The target was a helix-turn-helix transcriptional regulator from Bacteroidota.

Target sequence: MKTNACSFNKNPHPSPSASLKAIADTIYVIGGKWRLQIIVAVSERPRRFNELQRLLTGISARVLSNELKELELIGFIVRRVDAQTTPVLINYTLADYSFSLHEVVQAMIRWGLSHQELVKHSKP

Starting nanobody, numbered sequentially along the chain: QVKLEESGGGLVQAGGSLRLSCAASERTDGFYAMAWFRQAPGAEREFVAVIKGFTDTTYYADSVKGRFTISRDNAKVTVYLQMNNLKREDTAVYFCAVQKKWGEYEIPEDYDYWGQGTQVTVSS

Structure prediction before any mutation:
Amino acid sequence: MKTNACSFNKNPHPSPSASLKAIADTIYVIGGKWRLQIIVAVSERPRRFNELQRLLTGISARVLSNELKELELIGFIVRRVDAQTTPVLINYTLADYSFSLHEVVQAMIRWGLSHQELVKHSKP
Amino acid sequence: QVKLEESGGGLVQAGGSLRLSCAASERTDGFYAMAWFRQAPGAEREFVAVIKGFTDTTYYADSVKGRFTISRDNAKVTVYLQMNNLKREDTAVYFCAVQKKWGEYEIPEDYDYWGQGTQVTVSS
């Protein structure tokens, strides 16, 4: 049986194709090498551009700048100007919408740690 | 405006255990941190434990490491402090606090909202 035969008001239960579309949409928004890493880094504390570049080993300044702009446009991070510093300091912080990703990020961390242990114990 | 309400304090003999609870008026995974502080008579508030809002990373004061555990419920509205092997030095009013605006996790002045506190008394 591919789907539930029961009729629903406007949004039927997820079919396999609906699940594939949901995953594709998720990857389109938060996928890639850097986006979730940036979100996690700024979740710990406000970060300056050069701090993020140091934390994200191998990222170019151009790629980091583009990722930050896209994350801000999507609504996951906020670029803040700290007027209490001299010179004026620019920090990146989480936007409220990013907290909707908490369970997703936690699941990825748990799976990643579990995978690391499997690989470590499988090596000769 | 975040409201915090502590419970679970009381009188306990040395070597005993207590579990403190902090009920928040909104989900706690939207904060940078939730923490427990304590204040003994005539002393300043001191850091006890923190759980980071996004990653669930925990940190502890050296004086409580291995004895106290901070955690959250599945709904992310209650933060707990499990206190084991209690000592007379643990006698204090225990306060729950949250960082909605980022700050240092060990610094009481960097926390935005506070509960009223719950008394823990450890007797010989």

Every structure and binding outcome below was predicted by computation, and none was measured.

## Mutant 1

Arg27→Ser in CDR1 was combined with Phe54→Ser in CDR2. Arg27 had grazed target Glu103, while Phe54 lay against target Ile39, Ser43, Leu94, Phe99, His102 and Val105, its backbone hydrogen-bonded to His102 and Gln106. The mutant was predicted to bind more weakly and was discarded. It could not be placed reliably on the target, perhaps because serine was too small and polar for that largely hydrophobic patch.

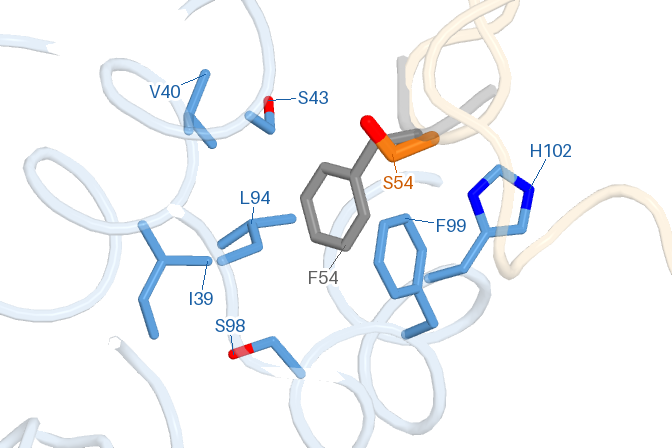
Phe54→Ser laid onto the parent's pose, with the old side chain gray, the new one orange, and target residues including Ile39, Phe99 and His102 blue. In every panel, a dashed line is a polar contact in that particular model; the text follows the consensus of the predictions, so the two can differ.

## Mutant 2

Arg27→Ser was next paired with Phe31→Tyr. These CDR1 residues had only brushed target Glu103 and Phe99, respectively. Predicted affinity was about the same, and the parent was retained. The pose was too uncertain to interpret, but the result pointed to position 54 as the likelier cause of the previous loss.

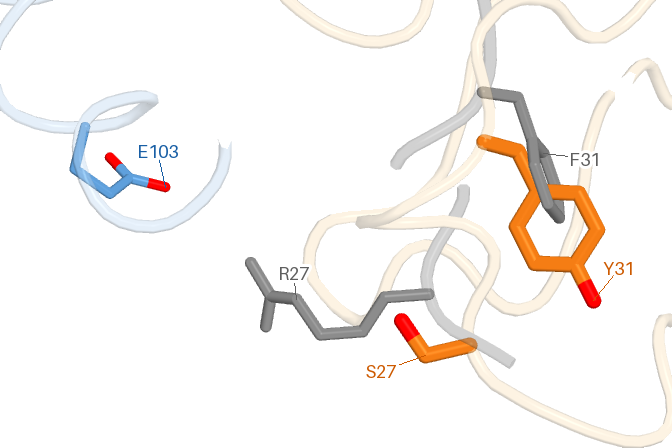
Phe31→Tyr and Arg27→Ser, with target Glu103.

## Mutant 3

Tyr32→Trp in CDR1 accompanied Asp56→Gly in CDR2. Tyr32 had made marginal contact with target Ser43, Thr93 and Leu94, and Asp56 with target His102 and Gln106. This mutant ranked better and became the parent.

Trp32 rested on target Leu94, Asp96, Ser98 and Phe99, while Gly56 made no lasting contact. A backbone hydrogen bond to target His102 shifted from binder Phe54 to Asp29, and binder Gly53 gained one to target Gln106. The larger indole plausibly covered more hydrophobic surface, though glycine's flexibility may also have contributed.

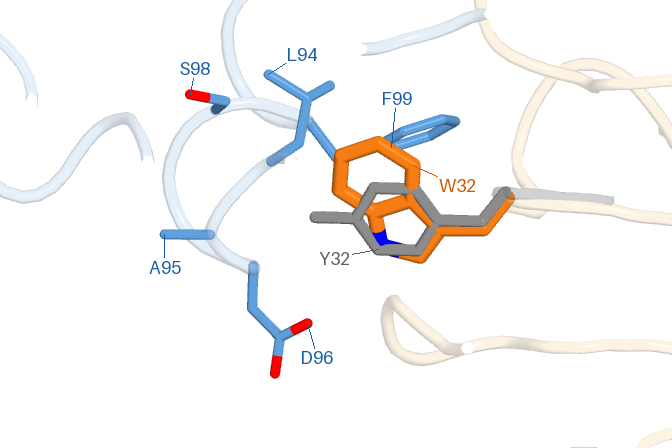
Tyr32→Trp, with the old binder laid onto the new pose, beside target Leu94, Asp96, Ser98 and Phe99.

## Mutant 4

Tyr59→Arg in CDR2 was made with Glu104→Gly in CDR3. Tyr59 had packed against and hydrogen-bonded to target Glu44, and Glu104 had leaned on target Pro46. The pair was expected to hurt binding and was dropped. No dependable pose emerged. Arginine might have complemented the target glutamate's charge, but any such benefit apparently failed to offset what was removed.

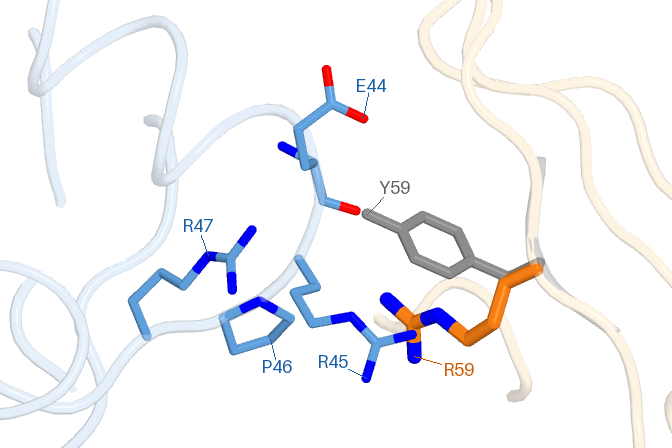
Tyr59→Arg laid onto the parent's pose, near target Glu44, Arg45, Pro46 and Arg47.

## Mutant 5

Phe54→Leu was made alone. In the parent, the ring contacted target Ile39, Ser43, Phe99, Leu101, His102 and Val105, and its backbone bonded to Gln106. Predicted affinity was far higher, and the mutation was carried forward.

Leucine kept all those contacts. Binder Lys52 gained a hydrogen bond to the backbone of target Glu44, binder Asp29 now bonded to target His102 through its side chain, and binder Trp32 exchanged target Asp96 and Ser98 for Ser43. A smaller, still hydrophobic side chain probably fitted the target helices better, letting the neighboring residues settle.

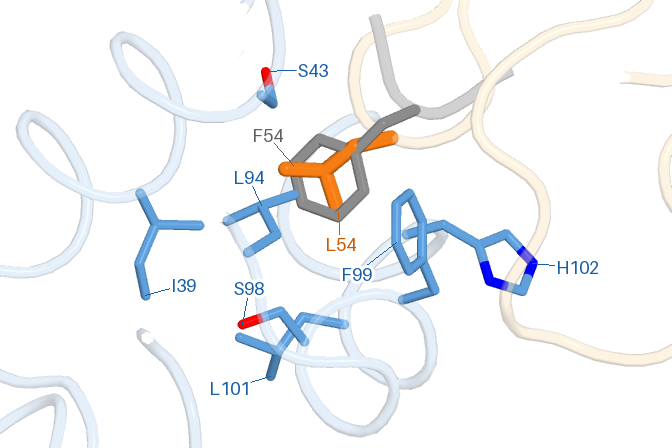
Phe54→Leu among target Ile39, Ser43, Phe99, Leu101 and His102.

## Mutant 6

Thr55→Ser and Gly56→Leu altered adjacent CDR2 positions. Thr55 had packed against target Val40 and Ile109, whereas Gly56 scarcely reached target Gln106. The mutant ranked worse and was set aside. Leu56 now lay against Gln106, but Ser55 only skimmed target Glu44, Gln106 and Ile109. Losing threonine's methyl group may have cost more than the leucine supplied.

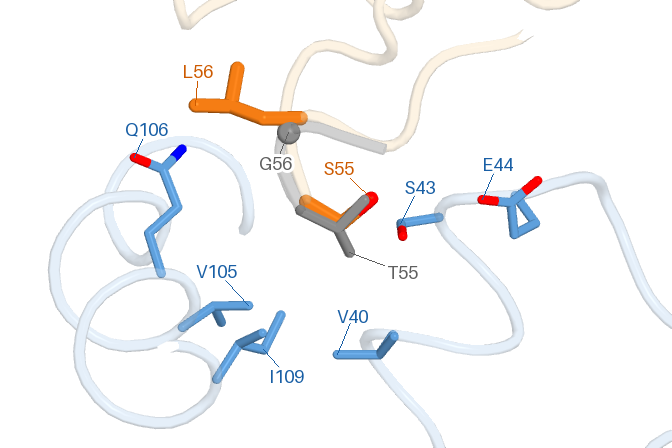
Thr55→Ser and Gly56→Leu, with target Val40, Gln106 and Ile109.

## Mutant 7

Thr55→Leu enlarged the side chain facing target Val40 and Ile109. The result was expected to be a far weaker binder, so threonine stayed. Leu55 kept Val40 and made a backbone hydrogen bond to target Gln106, but lost Ile109. Binder Leu54 lost target Val105, and binder Asp29 gave up its bond to target His102 and approached the like-charged Glu103. The extra bulk seemed to have displaced the surrounding loops.

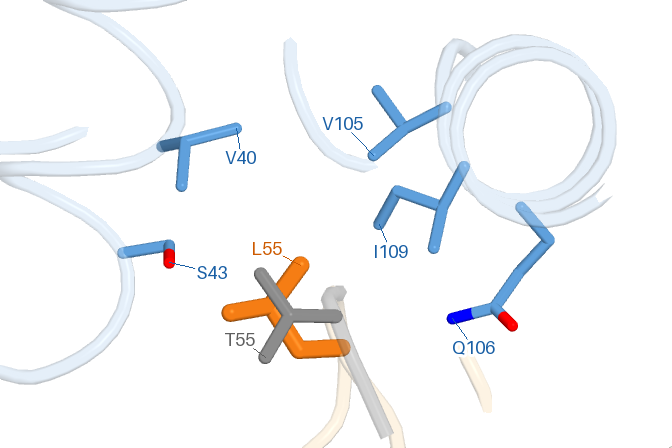
Thr55→Leu, with target Val40, Val105, Gln106 and Ile109.

## Mutant 8

Gly30→Phe added a ring at a CDR1 position that had hardly touched target Phe99. Predicted affinity was essentially unchanged, and the parent stood. Phe30 packed against target Phe99 and Ser100, so additional contact did not by itself improve the prediction. The contacts did not reveal why.

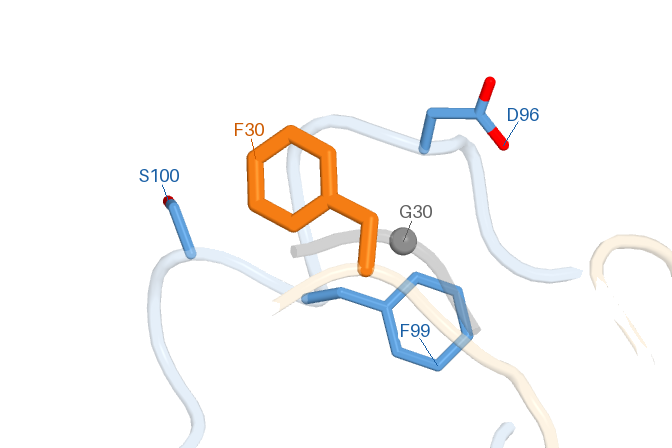
Gly30→Phe beside target Asp96, Phe99 and Ser100.

## Mutant 9

Gly30→Val was combined with Thr55→Asn. The glycine had grazed target Phe99, and the threonine had rested on target Val40 and Ile109. Predicted to bind far more weakly, this mutant was not kept. Val30 found no stable contact, and Asn55 made only glancing ones, including those with Val40 and Ile109. A polar amide probably suited these aliphatic residues poorly, although the valine's share was not isolated.

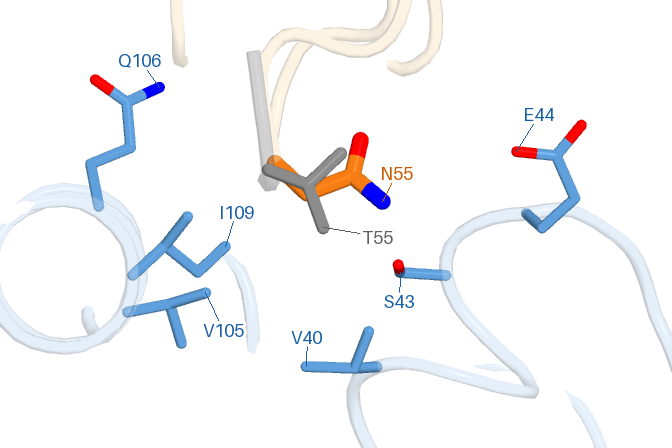
Thr55→Asn, with target Val40, Glu44, Gln106 and Ile109.

## Mutant 10

Gly30→Met came with Trp102→Val in CDR3. Gly30 had brushed target Phe99, and binder Trp102 had covered Arg45 and Pro46 in a target loop. Predicted affinity was lower, and neither mutation was retained. Met30 packed against Phe99, but binder Leu54 lost that contact. Val102 met target Ser43, Arg45 and Leu94 but left Pro46. These exchanges may have been unfavorable, since a flat indole makes a good partner for arginine and proline.

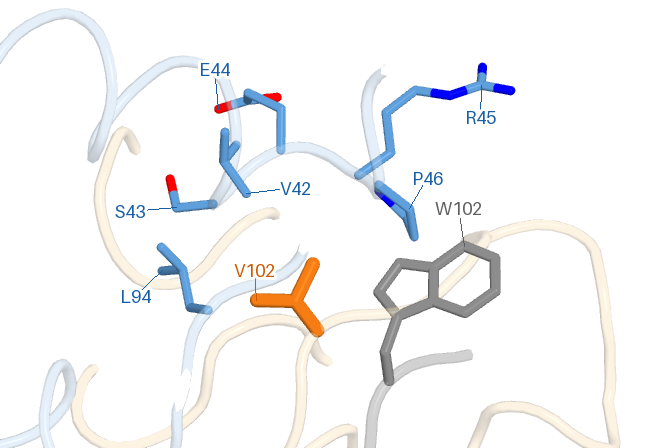
Trp102→Val, with target Ser43, Arg45, Pro46 and Leu94.

## Mutant 11

Asp29→Trp and Gly30→Asn were made together in CDR1. Asp29 had packed against and hydrogen-bonded to target His102, while Gly30 lay just within reach of target Phe99. The mutant was predicted to bind more tightly and became the parent.

Trp29 packed against the histidine, which now formed a hydrogen bond with Arg72 of the binder framework. Asn30 still only grazed Phe99. An aromatic partner for the histidine and the removal of negative charge near target Glu103 were plausible benefits, but the two mutations were not tested separately.

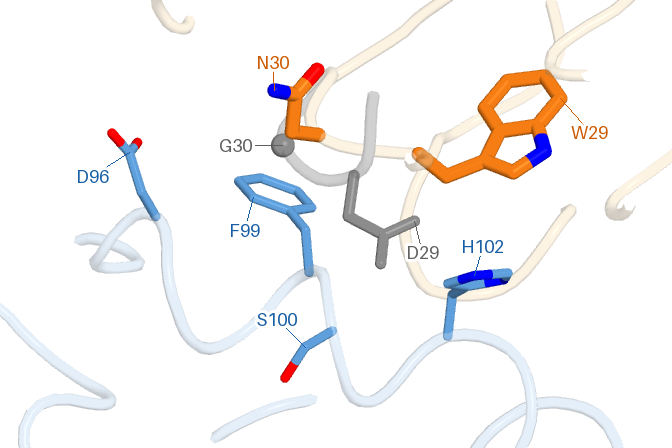
Asp29→Trp and Gly30→Asn, with target Phe99, Ser100 and His102.

## Mutant 12

Lys52→His and Leu54→His placed two imidazoles in CDR2. Lys52 had lain against target Glu44 and bonded to its backbone, and Leu54 had occupied the patch around target Ile39, Phe99 and Val105. The mutant ranked far worse and was discarded. No reliable pose was found. Histidine may have been too short to replace the lysine and too polar to replace the leucine.

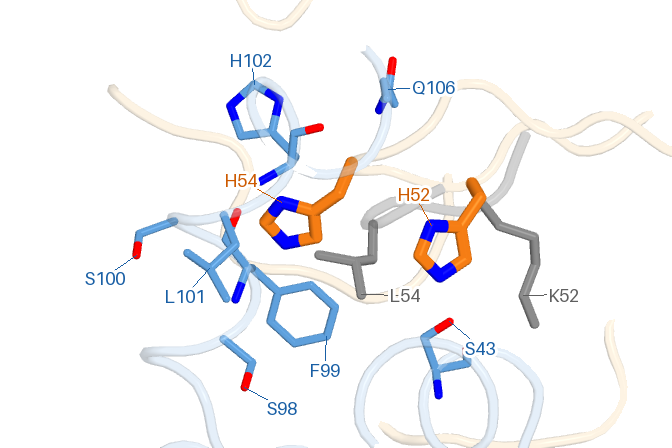
Leu54→His and Lys52→His laid onto the parent's pose, with target Ser43, Phe99, His102 and Gln106.

## Mutant 13

Trp32→Ser was paired with Tyr59→Ser. Trp32 had covered target Ser43, Leu94 and Phe99, while Tyr59 had packed against and bonded to target Glu44. Predicted affinity was far lower, so both aromatics stayed. Ser32 scarcely reached Phe99, and Ser59 had no persistent contact. Binder Lys52 also lost its bond to Glu44, and binder Glu104 its salt bridge to target Arg45, suggesting that one or both rings had helped position these polar interactions.

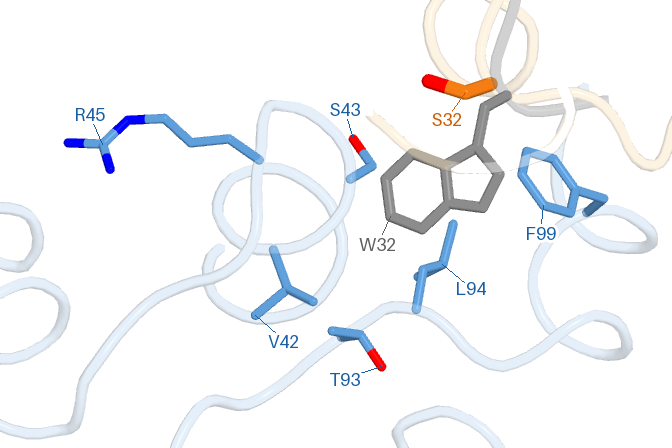
Trp32→Ser, with target Ser43, Leu94 and Phe99.

## Mutant 14

Gly53→Trp and Thr55→Tyr flanked binder Leu54 with aromatic rings. Gly53 had lightly touched target His102 and Gln106, and Thr55 in this parent packed against target Ile109. The combination was expected to hurt binding greatly and was dropped. The pose was uncertain, but crowding was a reasonable inference where two small residues had sat beside a target helix.

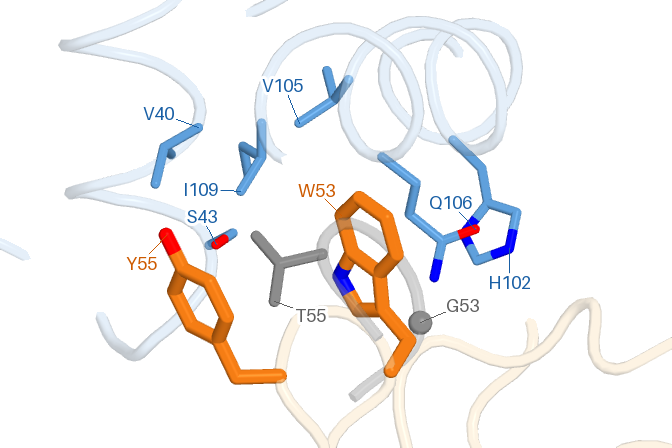
Gly53→Trp and Thr55→Tyr, with target Val40, His102, Gln106 and Ile109.

## Mutant 15

Thr55→Val exchanged a hydroxyl for a methyl on the residue contacting target Ile109. This mutant was expected to be a weaker binder, and the parent was retained. Val55 packed against both target Val40 and Ile109, yet binder Lys52 lost its packing with target Glu44, and binder Arg72 its bond to target His102. Because the two side chains are similar in shape, the hydroxyl probably mattered, although no hydrogen bond from it to the target was seen.

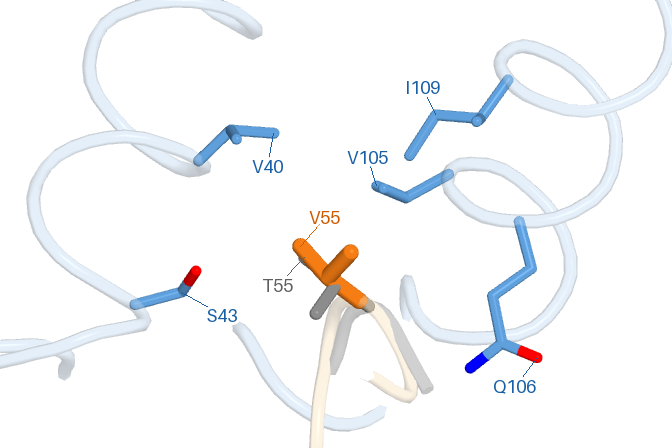
Thr55→Val, with target Val40, Gln106 and Ile109.

## Mutant 16

Trp29→Asn accompanied the reversion Leu54→Phe. Trp29 had rested on target His102, and Leu54 on the patch around target Ile39, Phe99 and Val105. The mutant was predicted to bind far more weakly and was set aside. Asn29 packed against and bonded to His102, while binder Arg72 lost its bond there. Phe54 additionally reached target Val40, Leu94 and Ser98. Given mutant 5, the ring probably fitted less well despite touching more, though losing the tryptophan may also have counted.

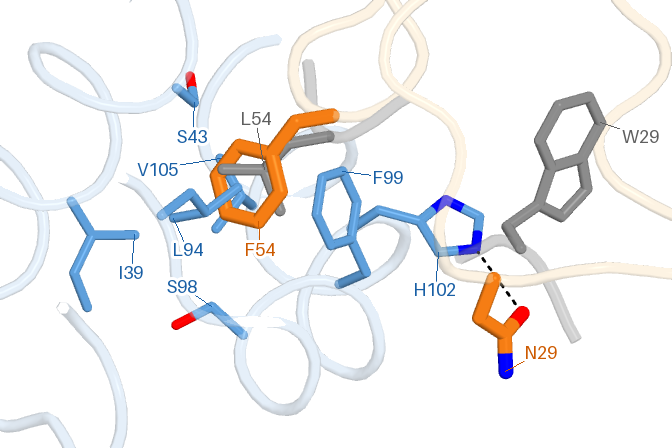
Leu54→Phe and Trp29→Asn, with target Ile39, Leu94, Phe99 and His102.

## Mutant 17

Leu54→His was combined with Tyr59→Gly. The leucine had sat among target Ile39, Phe99, Leu101 and Val105, and the tyrosine had engaged target Glu44. This pair ranked far worse, leaving the parent in place. No trustworthy pose was obtained. A polar ring in the hydrophobic patch and the loss of tyrosine's hydrogen bond could each have contributed.

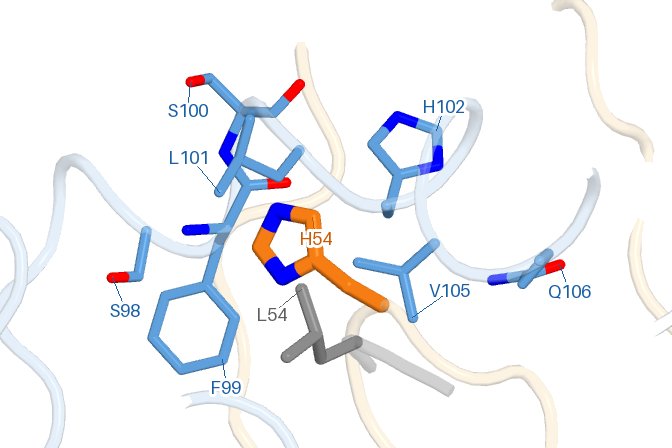
Leu54→His laid onto the parent's pose, with target Phe99, Leu101, His102 and Val105.

## What the predictions favored

The best design was mutant 11, carrying Asp29→Trp, Gly30→Asn, Tyr32→Trp, Phe54→Leu and Asp56→Gly. It ranked far better than the starting nanobody, and its interface was predicted with confidence.

Final sequence: QVKLEESGGGLVQAGGSLRLSCAASERTWNFWAMAWFRQAPGAEREFVAVIKGLTGTTYYADSVKGRFTISRDNAKVTVYLQMNNLKREDTAVYFCAVQKKWGEYEIPEDYDYWGQGTQVTVSS

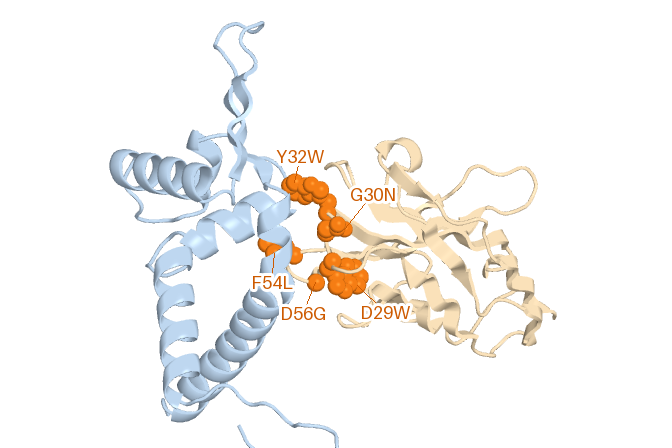
The final complex, with the target pale blue, the binder pale orange, and side chains that differ from the start as orange spheres.

The predictions favored a medium-sized hydrophobic side chain at binder position 54, against target Ile39, Phe99, Leu101 and Val105. Leucine there was the only gain traced to a single mutation. Beside it they preferred threonine at 55, small and partly polar, facing target Ile109. Evidence from paired mutations supported large aromatics around this center: binder Trp29 on target His102, Trp32 on target Leu94 and Phe99, and Trp102 on target Arg45 and Pro46. Polar contacts completed the interface, with binder Lys52 and Tyr59 bonding to target Glu44, binder Arg72 to target His102, and binder Glu104 pairing with target Arg45.

The predictions disfavored phenylalanine or polar residues at binder position 54, every replacement tried at 55, and mutants that traded the contacting aromatics for small residues. A ring at position 30 added contact without predicted benefit, so fit appeared to matter more than the number of target residues touched.